Side-chain substitutions in a minibinder against a bacterial beta-propeller

The target was a six-bladed beta-propeller from Cytophagales bacterium WSM2-2, represented by a sequence that may cover only one domain of the protein. Its binding site consisted mostly of beta strands and their adjoining loops, offering both hydrophobic side chains and backbone groups available for hydrogen bonding.

Target sequence: MTGNIYVADQGNNRIRKITPSGNVTTLAGTTKGFADGQGTTALFNRPIGIATDTKGNIYIADTYNHRIRKITAEGIVTTLTGSILGFTDGPGTTALFNLPTGIAVNPTGIIYVIDNDNHNLRKITIH

Starting sequence of the 68-residue binder: SVYVEESKDPKVKKELEKILKVMKDPDKLKKEVEKLYKKYGMEYNPAKFNINPPNAAAALLAALAESQ

Backbone model:
């Protein structure tokens, strides 16, 4: 959309933004942990998966926090779903994941997640 | 509101097992990802995957291009 590339820098617990000119900045994250918030106040734990939708939202498989995170273009990080390690389908407030890794978003906004250690693929719909 | 459910598509399950078996071997994973893109007719763009480990084959090719 804007030509920016977003990278989950898992070893550094950061989400990086690479502009078309090649400039690299940190969009969110600093030290290992879990926290929602804006920019560097947000924390991740070895995030692996990253995908963007057509509206500029960024979805993160925050692998060692067992959560799917959402980042707006302004850098606001929230938790979309997930909490403690586990496996539970249902509402996003109670669903559980086990080391989610891969993530993609289709054109209609459905999110697909490789729930690695549960050996399944999870489908996330937002109404 | 947000809802989460496990995929029930047996093709998704079968392809996922192939990827999971090689997840920790980057060379084998790249090969399996390339096979997956070719099998399902999707454009393969290696530049999108050079920065990260394959994003679990773009979430198993957006759940094998859910066509519903």
């Amino acid at each position: 959309m804007t030509g920016n590339i977003y990278v989950a820098d898992q070893g550094n617990n950061r989400i990086r933004k690479i502009t078309p000119s090649g400039n690299v900045t940190t969009l969110a994250g600093t030290t290992k942990g879990f926290a929602d918030g804006q920019g560097t106040t947000a924390l991740f734990n070895r995030p692996i998966g990253i995908a963007t939708d057509t509206k500029g939202n960024i979805y993160i498989a925050d692998t060692y926090n067992h959560r799917i995170r959402k980042i707006t273009a302004e850098g606001i990080v929230t938790t979309l779903t997930g909490s403690i390690l586990g496996f539970t389908d249902g509402p996003g407030t109670t669903a559980l994941f086990n080391l989610p890794t891969g993530i993609a978003v289709n054109p209609t906004g459905i999110i697909y997640v490789i729930d690695n250690d549960n050996h399944n693929l999870r489908k996330i719909t937002i109404h | 509101s947000v809802y989460v459910e496990e995929s029930k598509d047996p093709k998704v399950k079968k392809e996922l097992e192939k990827i999971l078996k090689v997840m920790k071997d980057p060379d084998k994973l790249k090969k399996e990802v390339e096979k997956l893109y070719k099998k399902y007719g999707m454009e393969y763009n290696p530049a999108k995957f050079n920065i990260n480990p394959p994003n679990a084959a773009a979430a198993l090719l957006a759940a094998l291009a859910e066509s519903q």

In the starting model, the binder's N-terminal strand paired with the target strand running from L121 to H127. The binder's first helix lay against target I114, N116 and H119 to L121, while its fourth helix extended from target I50 to Y112. All structures and changes in binding described here were computed, not measured. Each round altered the best design so far, termed the reference, and was judged against it.

Round 1 combined Y3K, V4Y and E6A in the binder's strand, and the variant's predicted affinity increased greatly. Y3 had rested on target G90 and P91, whereas K3 only grazed K123 to T125. V4 had sat among target T81, A95, F97, R122 and I124, of which tyrosine kept only R122. E6A gave up packing against target F87 but removed a negative charge near D89, plausibly relieving repulsion. The pose also shifted, bringing binder E17 to target H119 and binder M23 to target T101 and I114. No single substitution could be credited, and all three entered the reference.

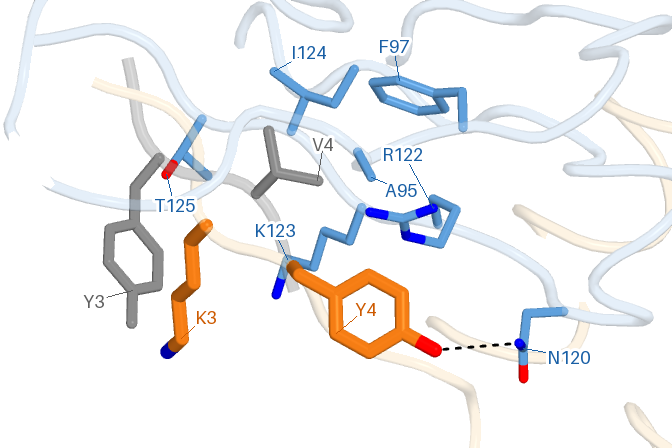
V4Y and Y3K near target A95, F97 and R122 to T125, with old side chains in gray, new ones in orange and target residues in blue. Dashes in these pictures mark polar contacts in a single prediction; a bond that most other predictions lack is treated as absent in the text.

In round 2, the binder with E17R, M23I and N55G was predicted to underperform the reference. Arginine in the first helix lost the hydrogen bond to target H119, and isoleucine in the following loop lost methionine's packing against target T101 and I114. Glycine in the fourth helix had no side chain to replace the bonds from N55 to the target backbone at I50 and I103. Any of these losses could have contributed, and the set was discarded.

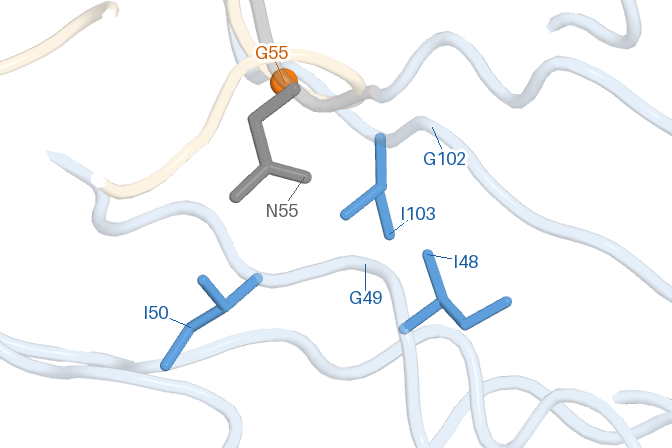
N55G beside target I48, G49, I50, G102 and I103.

With E17K alone, in round 3, the modelled binder held the target about as firmly as before. Lysine made no lasting contact, so the hydrogen bond to target H119 appeared dispensable. This pointed toward positions 23 and 55 as the likelier sources of the preceding decline. The reference kept E17.

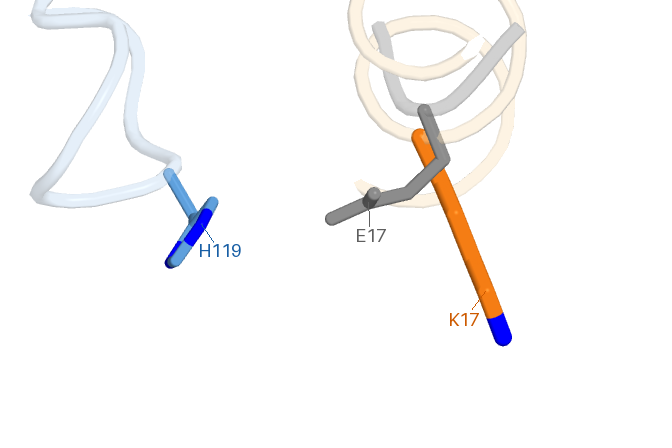
E17K beside target H119.

Carrying A6Q and A62G, the computed complex of round 4 appeared more stable than the reference. Alanine at strand position 6 had scarcely reached target N120, whereas the longer glutamine hydrogen-bonded to it. In the fourth helix, glycine surrendered most of alanine's contact with target Y112. Elsewhere, binder Y4 met target I124, and binder N50 engaged target I5 and the backbone of target Y6. The contacts suggested glutamine as the useful change, although this round did not separate the two. Both were carried forward.

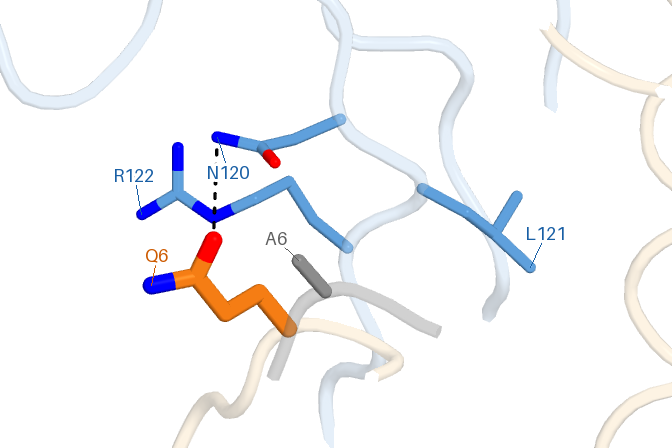
A6Q with target N120, L121 and R122.

Round 5 placed G62I and E66F in the fourth helix, and the model indicated a much weaker interface. Both new side chains lay against target Y112, but phenylalanine could not reproduce glutamate's hydrogen bond to that tyrosine or its salt bridge with target K123. The backbone pairing of the binder's strand also rearranged. Added bulk, lost polar contacts or both may have been responsible, and neither substitution was kept.

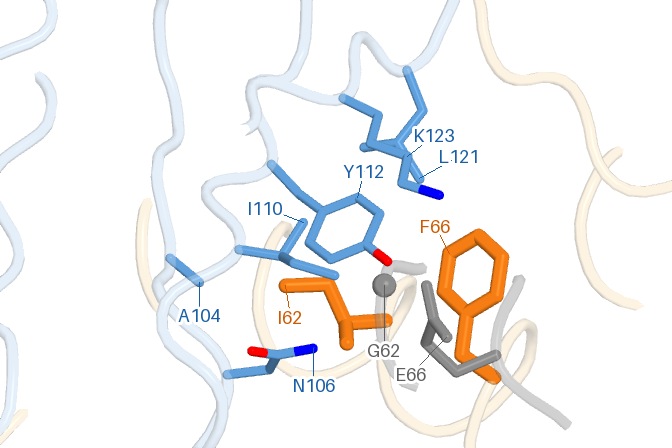
E66F and G62I near target N106, Y112, L121 and K123.

For round 6, the model suggested that Q6D had little effect on recognition of the target. Aspartate exchanged the hydrogen bond to target N120 for packing there and a salt bridge with R122, while binder E66 lost its salt bridge with target K123 and bonded to N106. These exchanges may have roughly cancelled, and Q6 stayed.

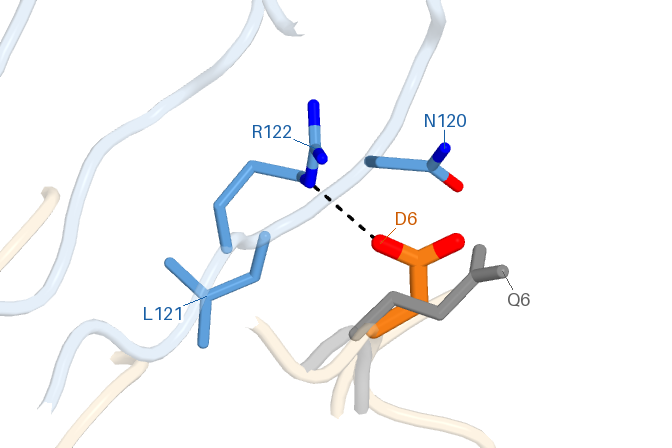
Q6D with target N120, L121 and R122.

In round 7, the G62A variant's predicted affinity was maintained. The restored methyl group again touched target Y112, and binder E66 traded target K123 for N106. Because this reversal isolated half of round 4, it implied that A6Q had supplied that gain. The reference retained G62.

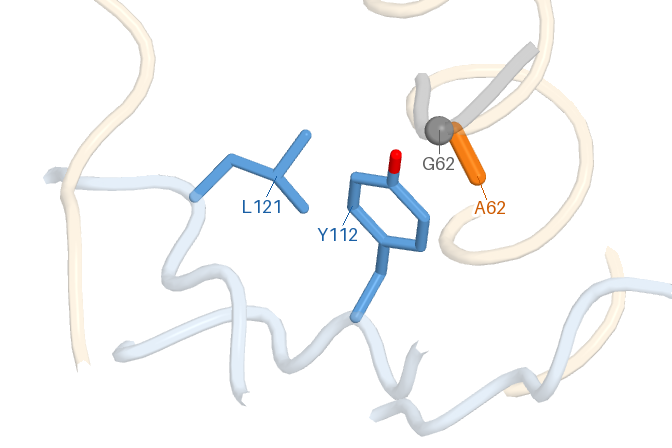
G62A beside target Y112 and L121.

The binder with S1Q and L20N, in round 8, was expected to bind less well than the reference. At the tip of the strand, glutamine preserved the backbone bond to target H127 and added packing against it. In the first helix, leucine had covered target N116 and H119, whereas asparagine contacted only N116, bonding to its backbone. The loss of leucine's nonpolar surface seemed the likelier cause, though it was not tested alone. Both substitutions were dropped.

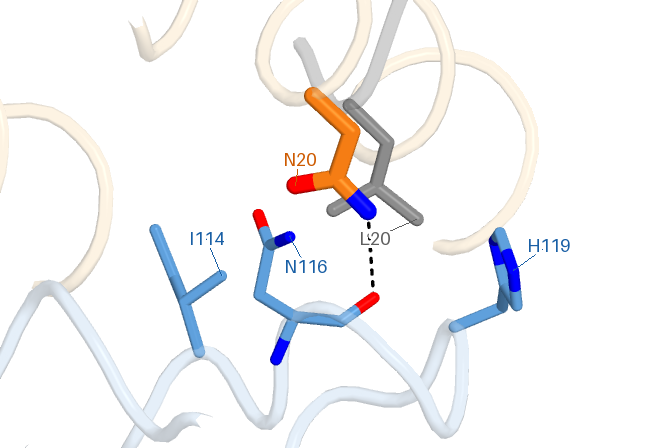
L20N near target I114, N116 and H119.

With K3R, N50V and E66L, the binder of round 9 was predicted to hold the target less firmly. Arginine kept the backbone bond to target T125 that lysine made in the reference. Valine in the third helix lost asparagine's contacts with target I5 and Y6, and leucine merely brushed target N106 and Y112, without glutamate's hydrogen bond or salt bridge. As in round 5, a hydrophobic replacement for E66 accompanied a decline, but again other changes were present. The reference stood.

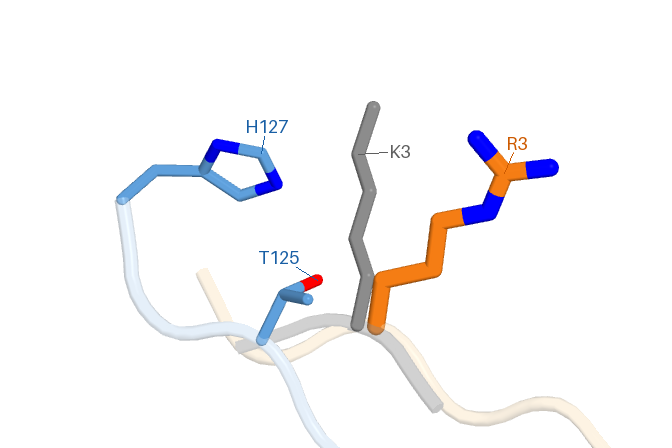
K3R beside target T125 and H127.

Carrying L16N, N55Q and G62M, the modelled complex of round 10 appeared far less stable. In the reference, L16 lay against target H119 and N120, N55 bonded to the target backbone at I50 and I103, and G62 sat close to target Y112 and L121. The variant could not be placed reliably on the target, so no new contacts were available to explain the result. It was set aside.

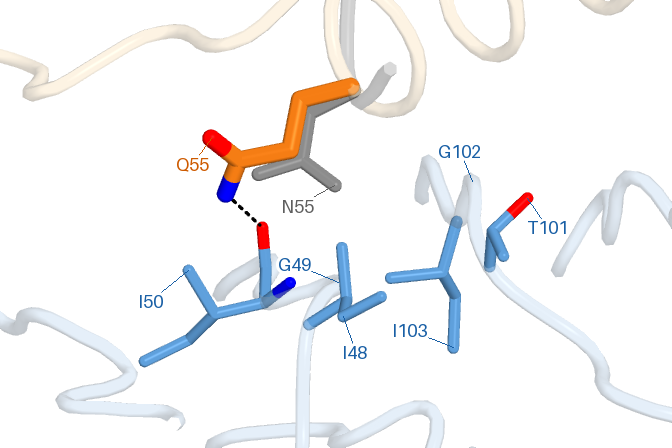
N55Q with target I48 to I50 and T101 to I103.

Round 11 introduced E5Y in the strand with V12L and L16F in the first helix, and according to the model the interface weakened greatly. Tyrosine still touched target K123 but lost the backbone bond to it, and L12 lost valine's contact with target L121. Phenylalanine added target I114 and L121 to leucine's contacts, while binder S7 lost both its packing and its backbone bond to L121. The larger side chains may have disturbed the strand pairing, and none was retained.

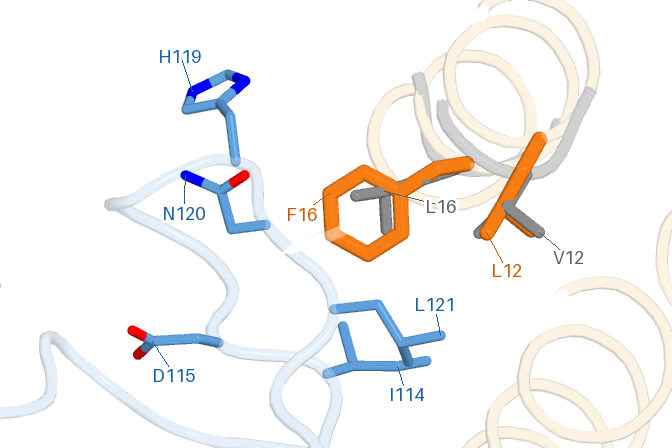
L16F and V12L near target I114, H119, N120 and L121.

In round 12, the model suggested that N55I hindered recognition of the target. Isoleucine rested against target I50, but its hydrocarbon side chain could not hydrogen-bond to the backbone of I50 and I103 as the amide had. Binder N50 also lost its contacts, and binder E66 its salt bridge. As a single substitution, this was the clearest evidence for asparagine at position 55, probably because it satisfied exposed backbone groups. N55 was kept.

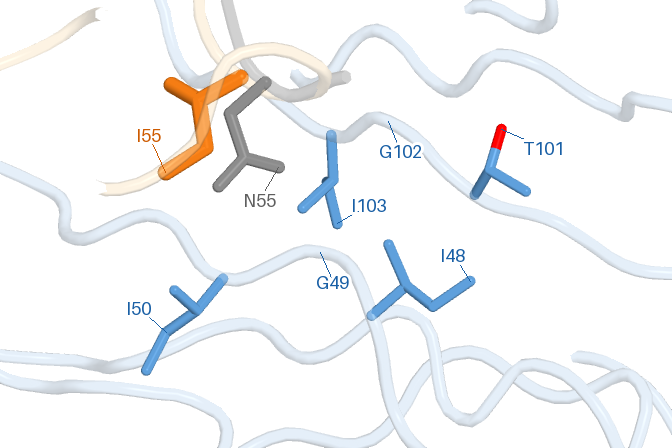
N55I with target I48 to I50 and T101 to I103.

In round 13, the Y4V variant's predicted affinity increased. Tyrosine had contacted only target I124, whereas valine settled among T81, A95, F97, R122 and I124 and restored a backbone bond to G90. Neighbouring binder V2 also engaged target L80 and G92. A small, beta-branched side chain favors strand geometry and apparently fitted this pocket better than an aromatic ring. The reversal joined the reference, and it suggested that round 1 had improved despite V4Y.

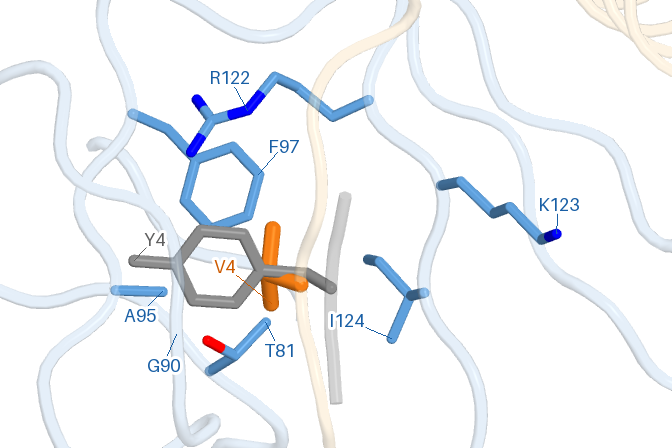
Y4V among target T81, G90, A95, F97, R122 and I124.

The binder with K11V and N45D, in round 14, roughly matched the new reference in predicted binding. Neither position 11 in the first helix nor position 45 in a loop had a persistent contact with the target before or after. Binder M23 lost contact with target T101 at no evident cost. The pair was not adopted.

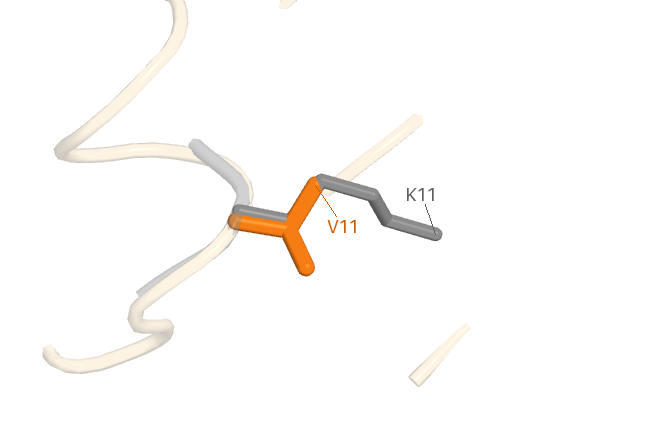
K11V, with no target residue close enough to be drawn.

With A47V in the third helix, the binder of round 15 was computed to hold the target about as firmly as the reference. Neither side chain engaged the target consistently, and the loss of packing from binder M23 to target T101 and from binder N55 to target G49 made little difference. A47 remained.

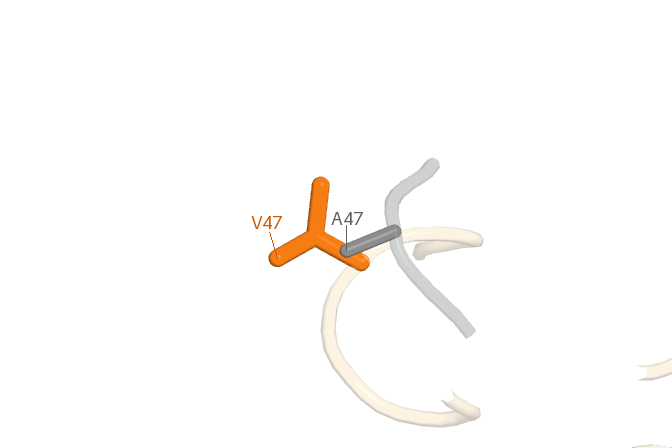
A47V, with no target residue near enough to appear.

Carrying Q6A, K11V and Y37F, the predicted complex of round 16 appeared about as stable as the reference. With V4 restored, binder Q6 lay against target F87 and hydrogen-bonded to D89 instead of N120. Alanine still touched F87 and bonded to D89 through its own backbone, which may explain why glutamine no longer offered the advantage inferred earlier. Binder position 11 and position 37, in the second helix, stayed out of contact. The reference was unchanged.

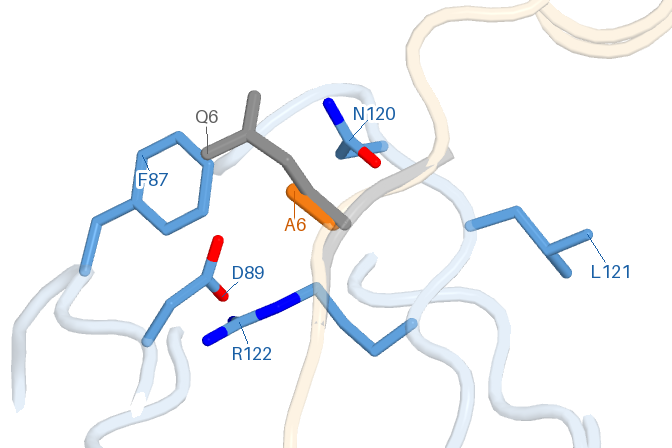
Q6A near target F87, D89 and N120 to R122.

Round 17 combined Q6A with E17K and N45D, and in the model the interface remained about as strong. Alanine again contacted target F87 and D89, lysine again gave up the bond to target H119, and binder position 45 remained unengaged. The result agreed with the earlier rounds containing these substitutions, and none was carried forward.

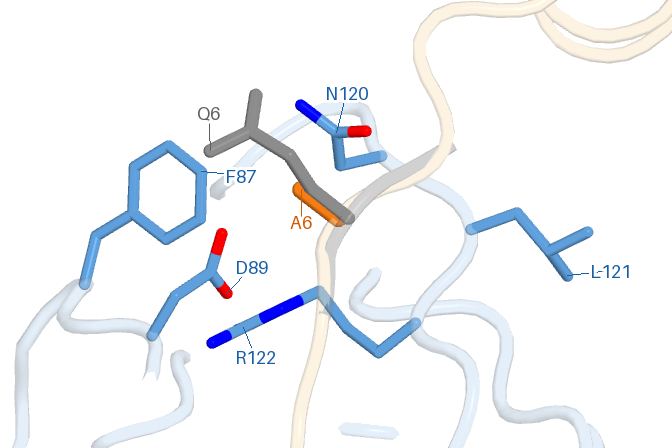
Q6A with target F87, D89, N120, L121 and R122.

For round 18, the model suggested that S7G, L61F and A65I together had little effect on recognition. Just beyond the binder's strand, glycine kept the backbone bond to target L121 but lost serine's packing there and the bond to N120. In the fourth helix, phenylalanine covered target I114 and L121 as leucine had, and isoleucine made fuller contact with target Y112 than alanine. Gains and losses may have balanced, and the reference was retained.

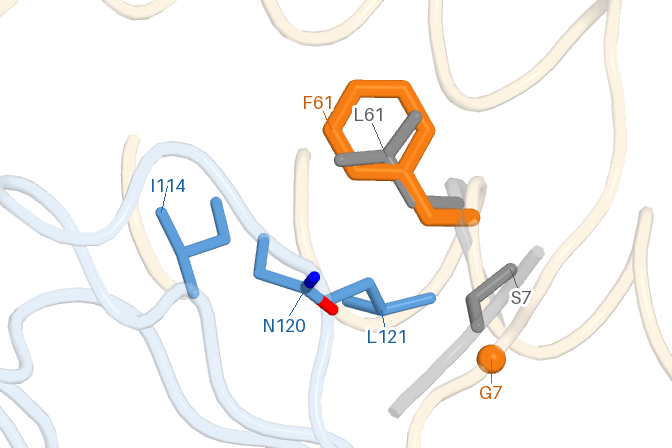
S7G and L61F near target I114, N120 and L121.

The best design overall was that of round 13, which differed from the start by Y3K, E6Q and A62G. It was predicted to bind far better than the starting design, and its interface was modelled with confidence.

Final sequence: SVKVEQSKDPKVKKELEKILKVMKDPDKLKKEVEKLYKKYGMEYNPAKFNINPPNAAAALLGALAESQ

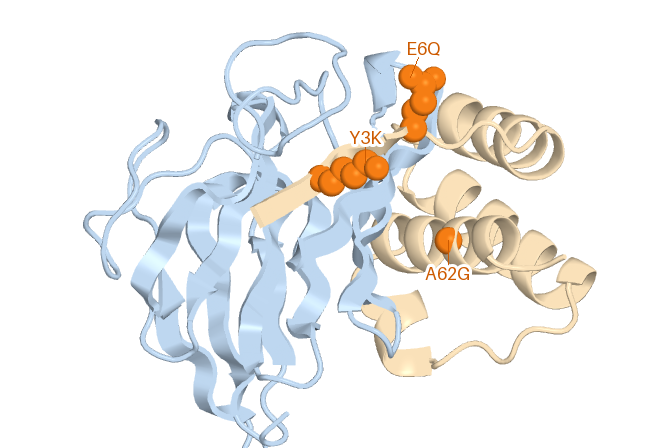
The final complex, with the target in pale blue, the binder in pale orange and the side chains that differ from the start as orange spheres.

Taken together, the predictions favored a binder whose residues 1, 3, 5 and 7 paired through their backbones with target H127, T125, K123 and L121. Along that strand, they favored compact valine over tyrosine at position 4, facing target T81, A95, F97 and I124. Position 6, near target D89, accepted neutral glutamine or alanine when V4 was present, and aspartate was tolerated in a pose that let it reach target R122. Lysine at position 3 and the removal of E6 belonged to the largest gain, although neither was isolated.

In the helices, the predictions favored asparagine at binder position 55, bonded to the target backbone at I50 and I103. Less certainly, since the evidence came from combined substitutions, they favored aliphatic V12, L16 and L20 and the nearby loop residue M23 over the target surface around I114, H119 and L121, with glutamate at 66 and glycine or alanine at 62 beside target Y112. Binder position 61 accepted leucine or phenylalanine, and the changes tried at 11, 37, 45 and 47 brought no evident benefit. The changes to avoid were those that traded the polar contacts of N55 or E66 for hydrophobic ones, made the first helix's contact face polar, or added bulk at the expense of strand pairing.